# Nanobody substitutions against a Pseudomonas immunity protein

The target was an immunity protein from Pseudomonas, possibly a single domain of it.

Target sequence: MNIIEEIIKNEPIVDVVSFFALFWPAMRIDSMYGRYRQETILKGELVDAYNSLFREGVLASDENGKTIKGPNWKPPAFVTEKRYKQN

Starting nanobody (VHH), numbered sequentially along the chain: QVQLQESGGGLVQAGGSLRLSCAASGSGIFIGAMGWYRQAPGKEREFVAGINFLGDTEYADSVKGRFTISRDNDTVYLQMNSLKPEDTAVYYCAASKNTISFDEDDMSYWGQGTQVTVSS

Predicted structure:
């Protein structure tokens, strides 16, 4: 099972971005949405998610432009509720 | 391409401790799960311990309470305490790309192995 596909398909975009932006550049997250959830090709939702997460202090940038945890970051619900466990 | 490099193996007296490390390298790395397997001569390779990107850990029953797996970025560690002669094996680091599973068949990348020998 491709767990990335399941998370992309089933979780709110703000939760996906708040978690995976720490590991992947924005272009890769965009590519994953194009691959697994084609309705998000109307790209305003991805841009809006990034803007809101930076505005709300969930994400921040370091001096080199790398995305890091902001002061208000917390693990998203799919992590804390253990929605994706290996049986 | 992801490459895994184990270190920390060696010879130790029964009751002793060792700490294995496995560093993952390669461009564009995302690793869903990492873990340790071991194979003694004449035996099948068996799962030892695993940790995934969601923070879940799992241990083989034979090592619970003695071994601790942890992760720091793309490096996984196995702290092995209270070692016994039956822990003697080649220990392999393994990693998956797109799963949180610790099933051997889901591991896409394997290290070359490091020998652990526990003498009585």
């Amino acid at each position: 099972m491709n767990i990335i596909e399941e998370i992309i398909k089933n979780e709110p975009i703000v939760d996906v971005v708040s978690f995976f932006a720490l590991f992947w550049p924005a272009m890769r997250i965009d590519s994953m949405y194009g691959r697994y959830r084609q309705e998000t090709i109307l790209k305003g939702e991805l841009v809006d998610a990034y803007n809101s997460l930076f505005r709300e202090g969930v994400l921040a940038s370091d001096e080199n432009g790398k995305t890091i945890k902001g002061p208000n970051w917390k693990p998203p619900a799919f992590v804390t509720e253990k929605r994706y466990k290996q049986n | 391409q992801v490459q895994l490099q184990e270190s920390g193996g060696g010879l130790v007296q029964a009751g002793g401790s060792l700490r294995l490390s496995c560093a993952a390298s390669g461009s564009g790395i995302f690793i869903g799960a990492m873990g340790w397997y071991r194979q003694a001569p004449g035996k099948e390779r068996e799962f030892v311990a695993g940790i995934n990107f969601l923070g879940d850990t799992e241990y083989a029953d034979s090592v619970k309470g003695r071994f601790t797996i942890s992760r720091d970025n793309d490096t996984v560690y196995l702290q092995m305490n209270s070692l016994k002669p039956e822990d003697t094996a080649v220990y392999y680091c393994a990693a998956s790309k797109n799963t949180i599973s610790f099933d051997e068949d889901d591991m896409s990348y394997w290290g070359q192995g490091t020998q652990v020998t526990v003498s009585s």

All structures and binding effects described here were predicted by computation, and none was measured experimentally.

## I100H

I100H, in the nanobody's CDR3, was predicted to be deleterious. Neither the starting design nor the mutant could be placed reliably on the target, so no contacts could explain the difference. The starting design remained the baseline.

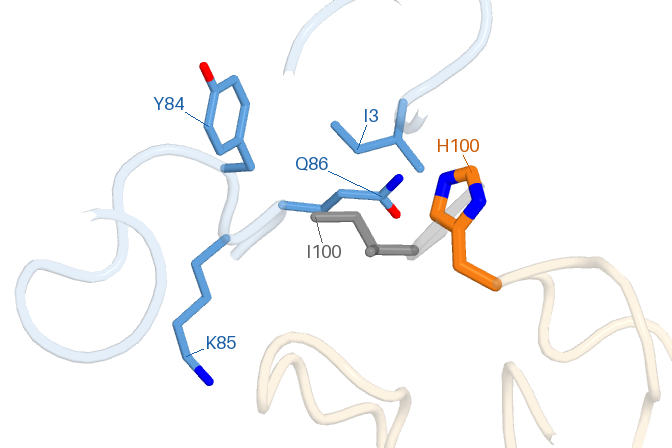
I100H near target Ile3, Tyr84, Lys85 and Gln86, with the old side chain in gray, the new one in orange and target residues in blue. Throughout, dashed lines are the polar contacts of just the one model drawn; only those that persist from model to model count as bonds in the text.

## G32Y

The CDR1 mutant G32Y was a far better predicted binder. With glycine here the nanobody had no dependable binding mode, whereas Tyr32 rested against the target's helical residues Ile3 and Ile4. Glycine has no side chain to offer these hydrophobic groups, and covering them with an aromatic ring probably helped anchor the nanobody. This mutant became the baseline.

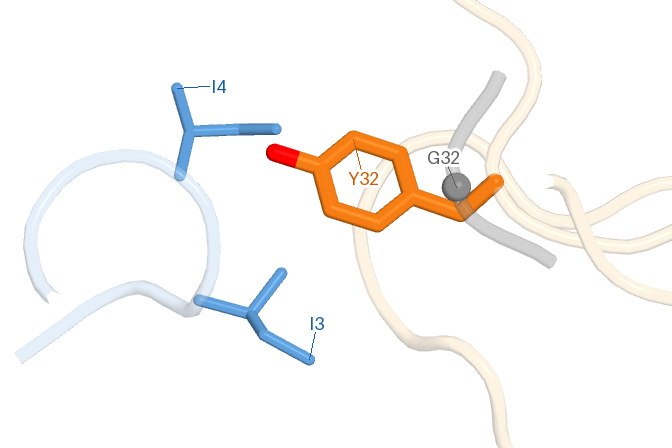
G32Y beside target Ile3 and Ile4.

## I29T and N98K

Together, I29T in CDR1 and N98K in CDR3 were predicted to be beneficial. Neither position touched the target consistently before or after, so the contacts did not explain the gain. One substitution made a hydrophobic side chain smaller and more polar, and the other added a positive charge, but their effects could not be separated. Both were carried forward.

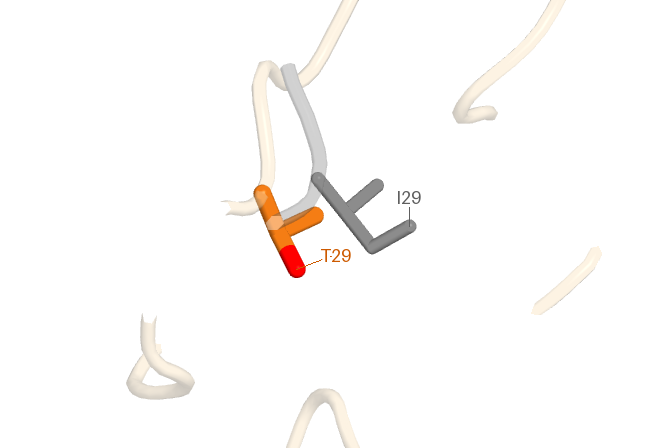
I29T, with no target residue near enough to be drawn.

## D56I

D56I, in CDR2, was predicted to be severely damaging. The nanobody's Asp56 had formed a salt bridge with target Lys82, and with isoleucine the complex had no reliable arrangement. A branched hydrocarbon cannot pair with a lysine's charge and may also have suited the CDR2 loop poorly. Asp56 was retained.

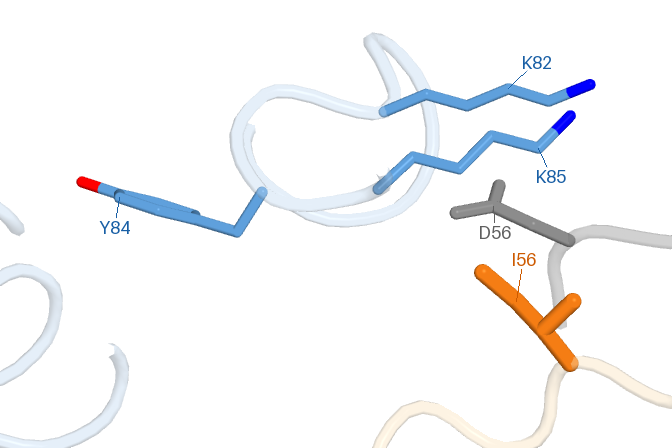
D56I near target Lys82, Tyr84 and Lys85.

## I100H with Tyr32, Thr29 and Lys98

Applied to the updated baseline, I100H was predicted to be advantageous. Ile100 had lain against target Ile3, Lys85 and Gln86. His100 kept the contacts with Ile3 and Gln86, gave up Lys85, and formed a hydrogen bond to the backbone of target Tyr84. Histidine combines a flat packing surface with ring nitrogens that can form hydrogen bonds, which plausibly suited this partly polar site.

CDR2 contacts changed too. The nanobody's Asp56 lost its salt bridge to target Lys82 and settled against Lys85, while its Thr57 gained a backbone hydrogen bond to that same lysine. The earlier, opposite result for I100H suggested that histidine helped only once the nanobody had a defined way to bind. His100 joined the baseline.

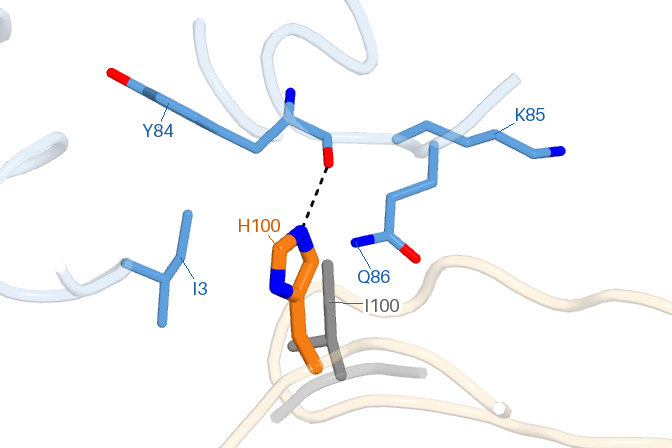
I100H among target Ile3, Tyr84, Lys85 and Gln86.

## D56E

The D56E mutant was predicted to bind far more weakly. Asp56 had sat against target Lys85, but the glutamate version could not be positioned with confidence. Because glutamate keeps the negative charge and adds only a methylene group, charge alone appeared insufficient, and the reach of the side chain probably mattered. The baseline was unchanged.

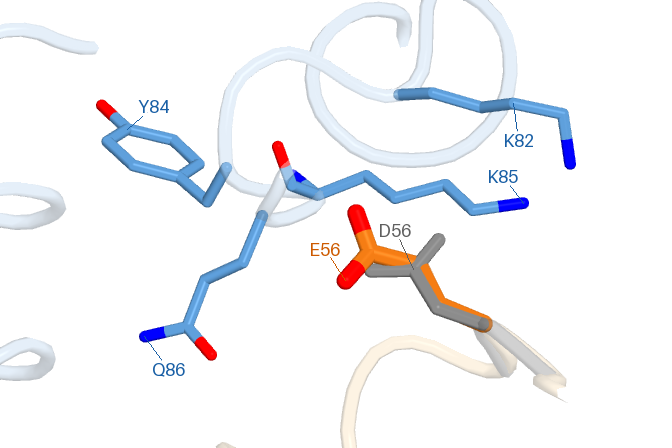
D56E laid onto the baseline's pose, near target Lys82, Tyr84, Lys85 and Gln86.

## D56S

D56S also ranked far lower. The CDR2 contact between Asp56 and target Lys85 gave way to an uncertain binding mode. Serine is short and polar but lacks a carboxylate, suggesting that a small hydrogen-bonding group was not enough beside this lysine-bearing target loop. Aspartate stayed.

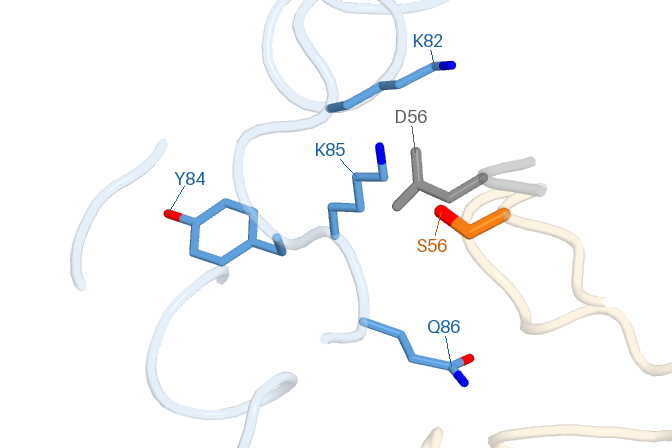
D56S near target Lys82, Tyr84, Lys85 and Gln86.

## F53M

F53M, in CDR2, produced a much poorer predicted binder. The nanobody's Phe53 had nestled against a hydrophobic patch formed by the target's helical residues Ile3, Ile7, Phe19 and Phe20. With methionine, no trustworthy complex emerged. Although hydrophobic, methionine is narrow and flexible, and it probably could not replace a broad, rigid ring on this surface. Phe53 was kept.

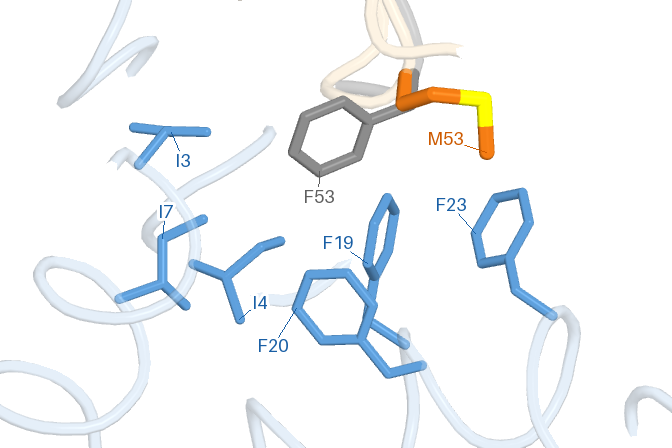
F53M laid onto the baseline's pose, facing target Ile3, Ile4, Ile7, Phe19, Phe20 and Phe23.

## F30V

The CDR1 substitution F30V was predicted to be strongly deleterious. Phe30 had leaned on the target's aromatic residues Phe23 and Trp24, while the valine mutant lacked a well-defined placement. Valine is much shorter than phenylalanine and likely could not reach across those rings. It was not adopted.

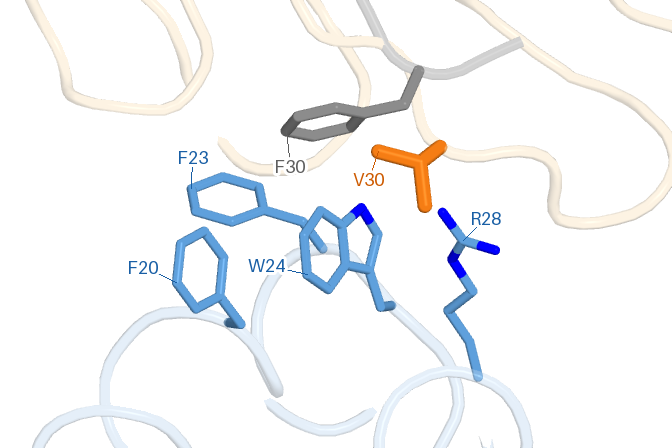
F30V near target Phe20, Phe23, Trp24 and Arg28.

## H100T

H100T ranked lower than the baseline. The nanobody's Thr100 formed a hydrogen bond to target Gln86, but lost histidine's packing against Ile3 and Gln86 and its bond to the Tyr84 backbone. The backbone hydrogen bond from the nanobody's Thr57 to target Lys85 also disappeared. Threonine seemed too small to span the site, and its new polar contact apparently did not make up for the losses. His100 remained.

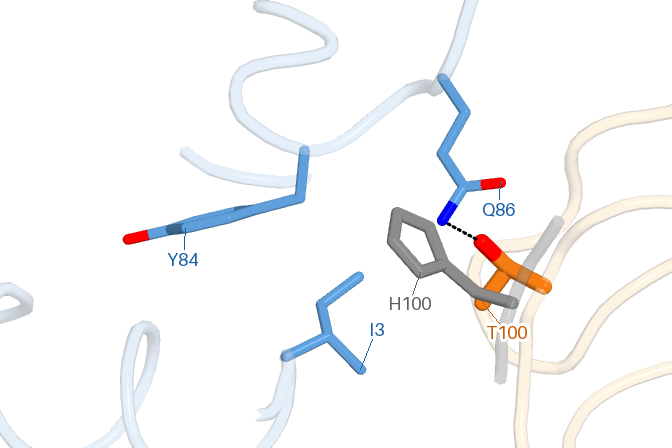
H100T near target Ile3, Tyr84 and Gln86.

## G28Y and S101Y

The double mutant with G28Y in CDR1 and S101Y in CDR3 was predicted to bind more weakly. Gly28 had only grazed target Arg28, and the tyrosine replacing it found no lasting contact. Ser101 had brushed target Gln86, and Tyr101 packed against that residue, but the nanobody's His100 no longer did.

The new ring may therefore have taken over an existing contact without extending the interface. Neither substitution was tested alone, so the decline could not be assigned to either, and both were dropped.

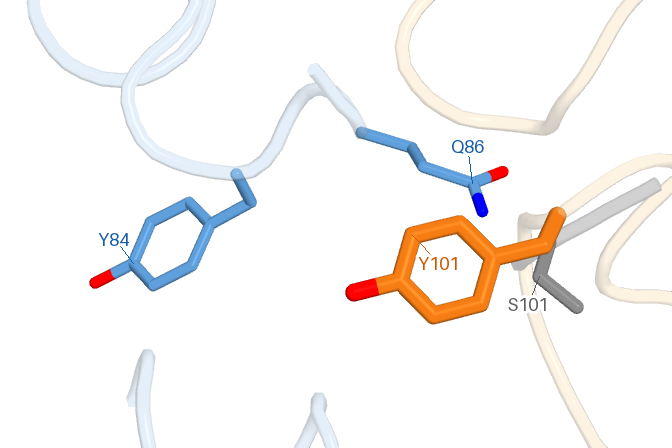
S101Y near target Tyr84 and Gln86.

## H100N

H100N gave a poorer predicted binder. The nanobody's Asn100 preserved the hydrogen bond to the target's Tyr84 backbone and the packing against Gln86, and it added a hydrogen bond to Gln86. However, it no longer touched target Ile3, and the bond between the nanobody's Thr57 and target Lys85 was lost.

Threonine had suffered these last losses too, while isoleucine had reached Ile3 without bonding to Tyr84. Histidine's advantage thus seemed to lie in doing both jobs at once, and it stayed in the baseline.

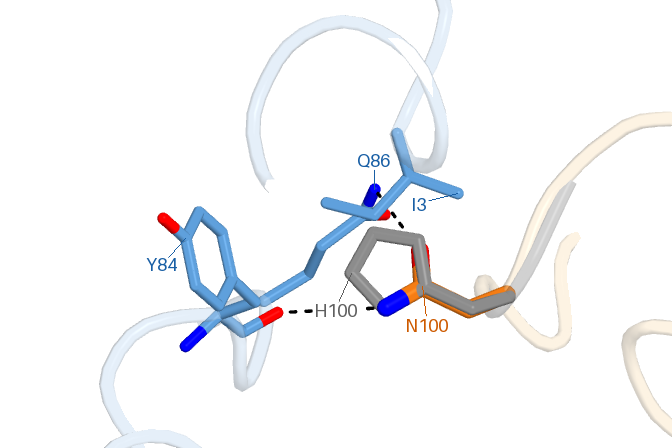
H100N near target Ile3, Tyr84 and Gln86.

## F53L

F53L was predicted to be highly damaging. Where the nanobody's Phe53 had covered target Ile3, Ile7, Phe19 and Phe20, leucine left the binding mode unresolved. Together with the methionine result, this suggested that the patch needed the size and flat shape of an aromatic ring as well as hydrophobicity. The baseline kept phenylalanine.

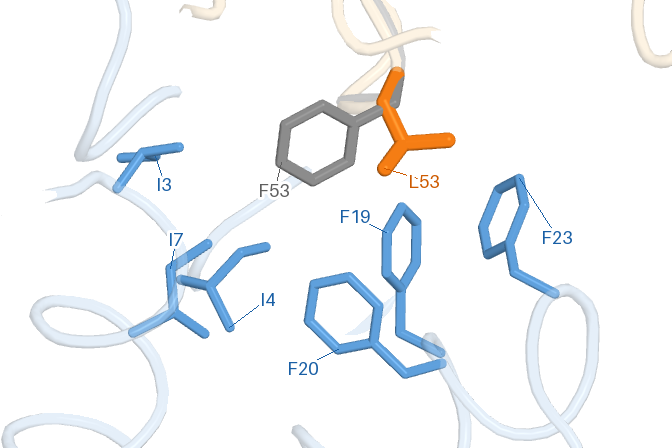
F53L laid onto the baseline's pose, facing target Ile3, Ile4, Ile7, Phe19, Phe20 and Phe23.

## F30L

The F30L mutant was predicted to bind more weakly. Like Phe30, the nanobody's Leu30 lay against target Phe23 and Trp24, so a change of partners did not account for the decline. Leucine's extra length may explain why it kept contacts that valine could not, while phenylalanine probably offered a broader face to the target's rings. Phe30 was retained.

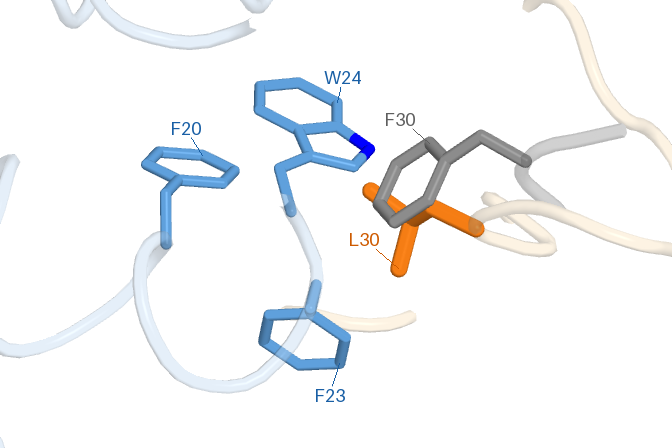
F30L beside target Phe20, Phe23 and Trp24.

## D56G

D56G ranked far below the baseline. The substitution removed the CDR2 side chain that had rested on target Lys85, and the nanobody could no longer be placed reliably. Isoleucine, glutamate, serine and glycine had all fared much worse than aspartate, which pointed to a need for a short, negatively charged side chain. Asp56 might also have supported the shape of its own loop, and it was kept.

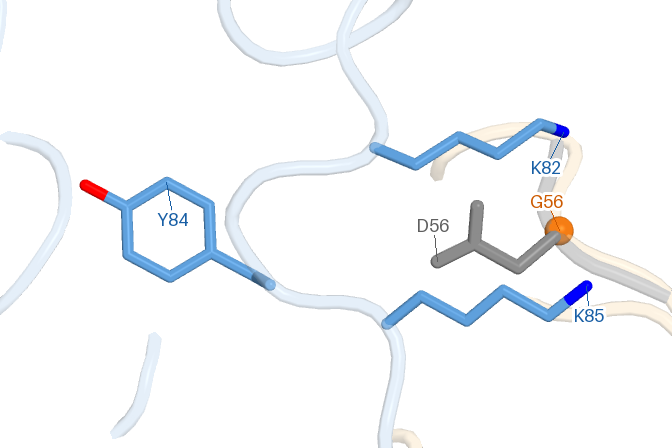
D56G laid onto the baseline's pose, near target Lys82, Tyr84 and Lys85.

## G28D

G28D, in CDR1, was predicted to be strongly deleterious. The nanobody's Gly28 had made only glancing contact with target Arg28. Aspartate could in principle pair with that arginine, yet the mutant had no dependable binding mode. So slight an original contact did not explain the large drop, though the loop may have needed glycine's small size or backbone freedom. The substitution was discarded.

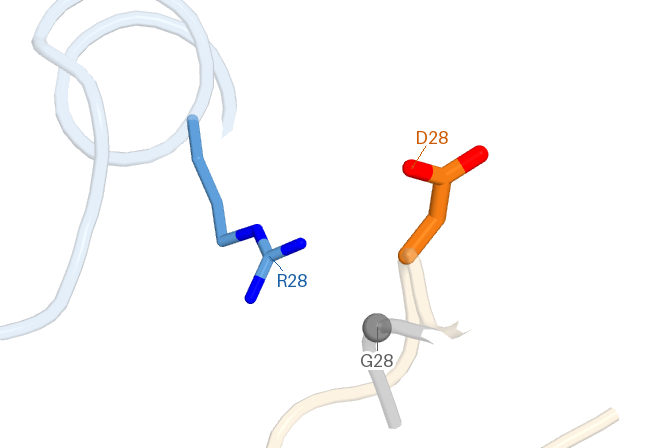
G28D near target Arg28.

## Final design

The best design combined I29T, G32Y, N98K and I100H. It was a far better predicted binder than the starting nanobody, and its modelled interface was of moderate confidence.

Final sequence: QVQLQESGGGLVQAGGSLRLSCAASGSGTFIYAMGWYRQAPGKEREFVAGINFLGDTEYADSVKGRFTISRDNDTVYLQMNSLKPEDTAVYYCAASKKTHSFDEDDMSYWGQGTQVTVSS

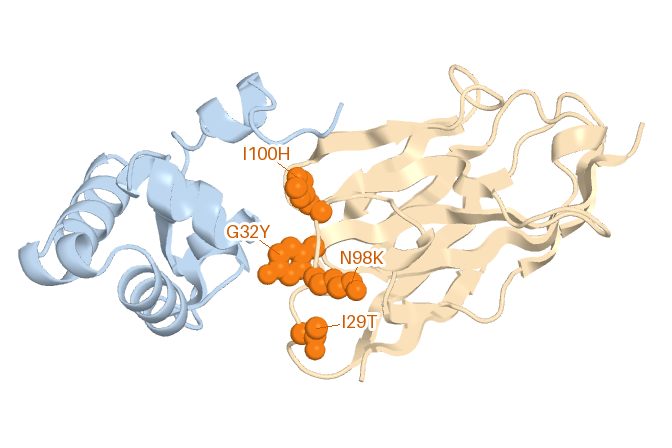
The whole final complex, with the target in pale blue, the nanobody in pale orange and side chains that differ from the start as orange spheres.

## What the predictions favored

The predictions favored aromatic side chains over the target's hydrophobic surface. The nanobody's Tyr32 covered target Ile3 and Ile4, its Phe53 met Ile3, Ile7, Phe19 and Phe20, and its Phe30 lay on Phe23 and Trp24. The nanobody's Leu54 extended this coverage to target Phe19 and Phe78, although it was never varied.

Along the target's C-terminal loop, the preference was for polar groups of a particular shape. The nanobody's short, acidic Asp56 sat against target Lys85, supported by a backbone hydrogen bond from Thr57. Its His100 packed against target Ile3 and Gln86 while bonding to the Tyr84 backbone.

The predictions argued against non-aromatic replacements for the nanobody's Phe30 and Phe53, smaller polar residues in place of His100, and aspartate in place of Gly28. They also disfavored every tested replacement of Asp56, even glutamate with its matching charge.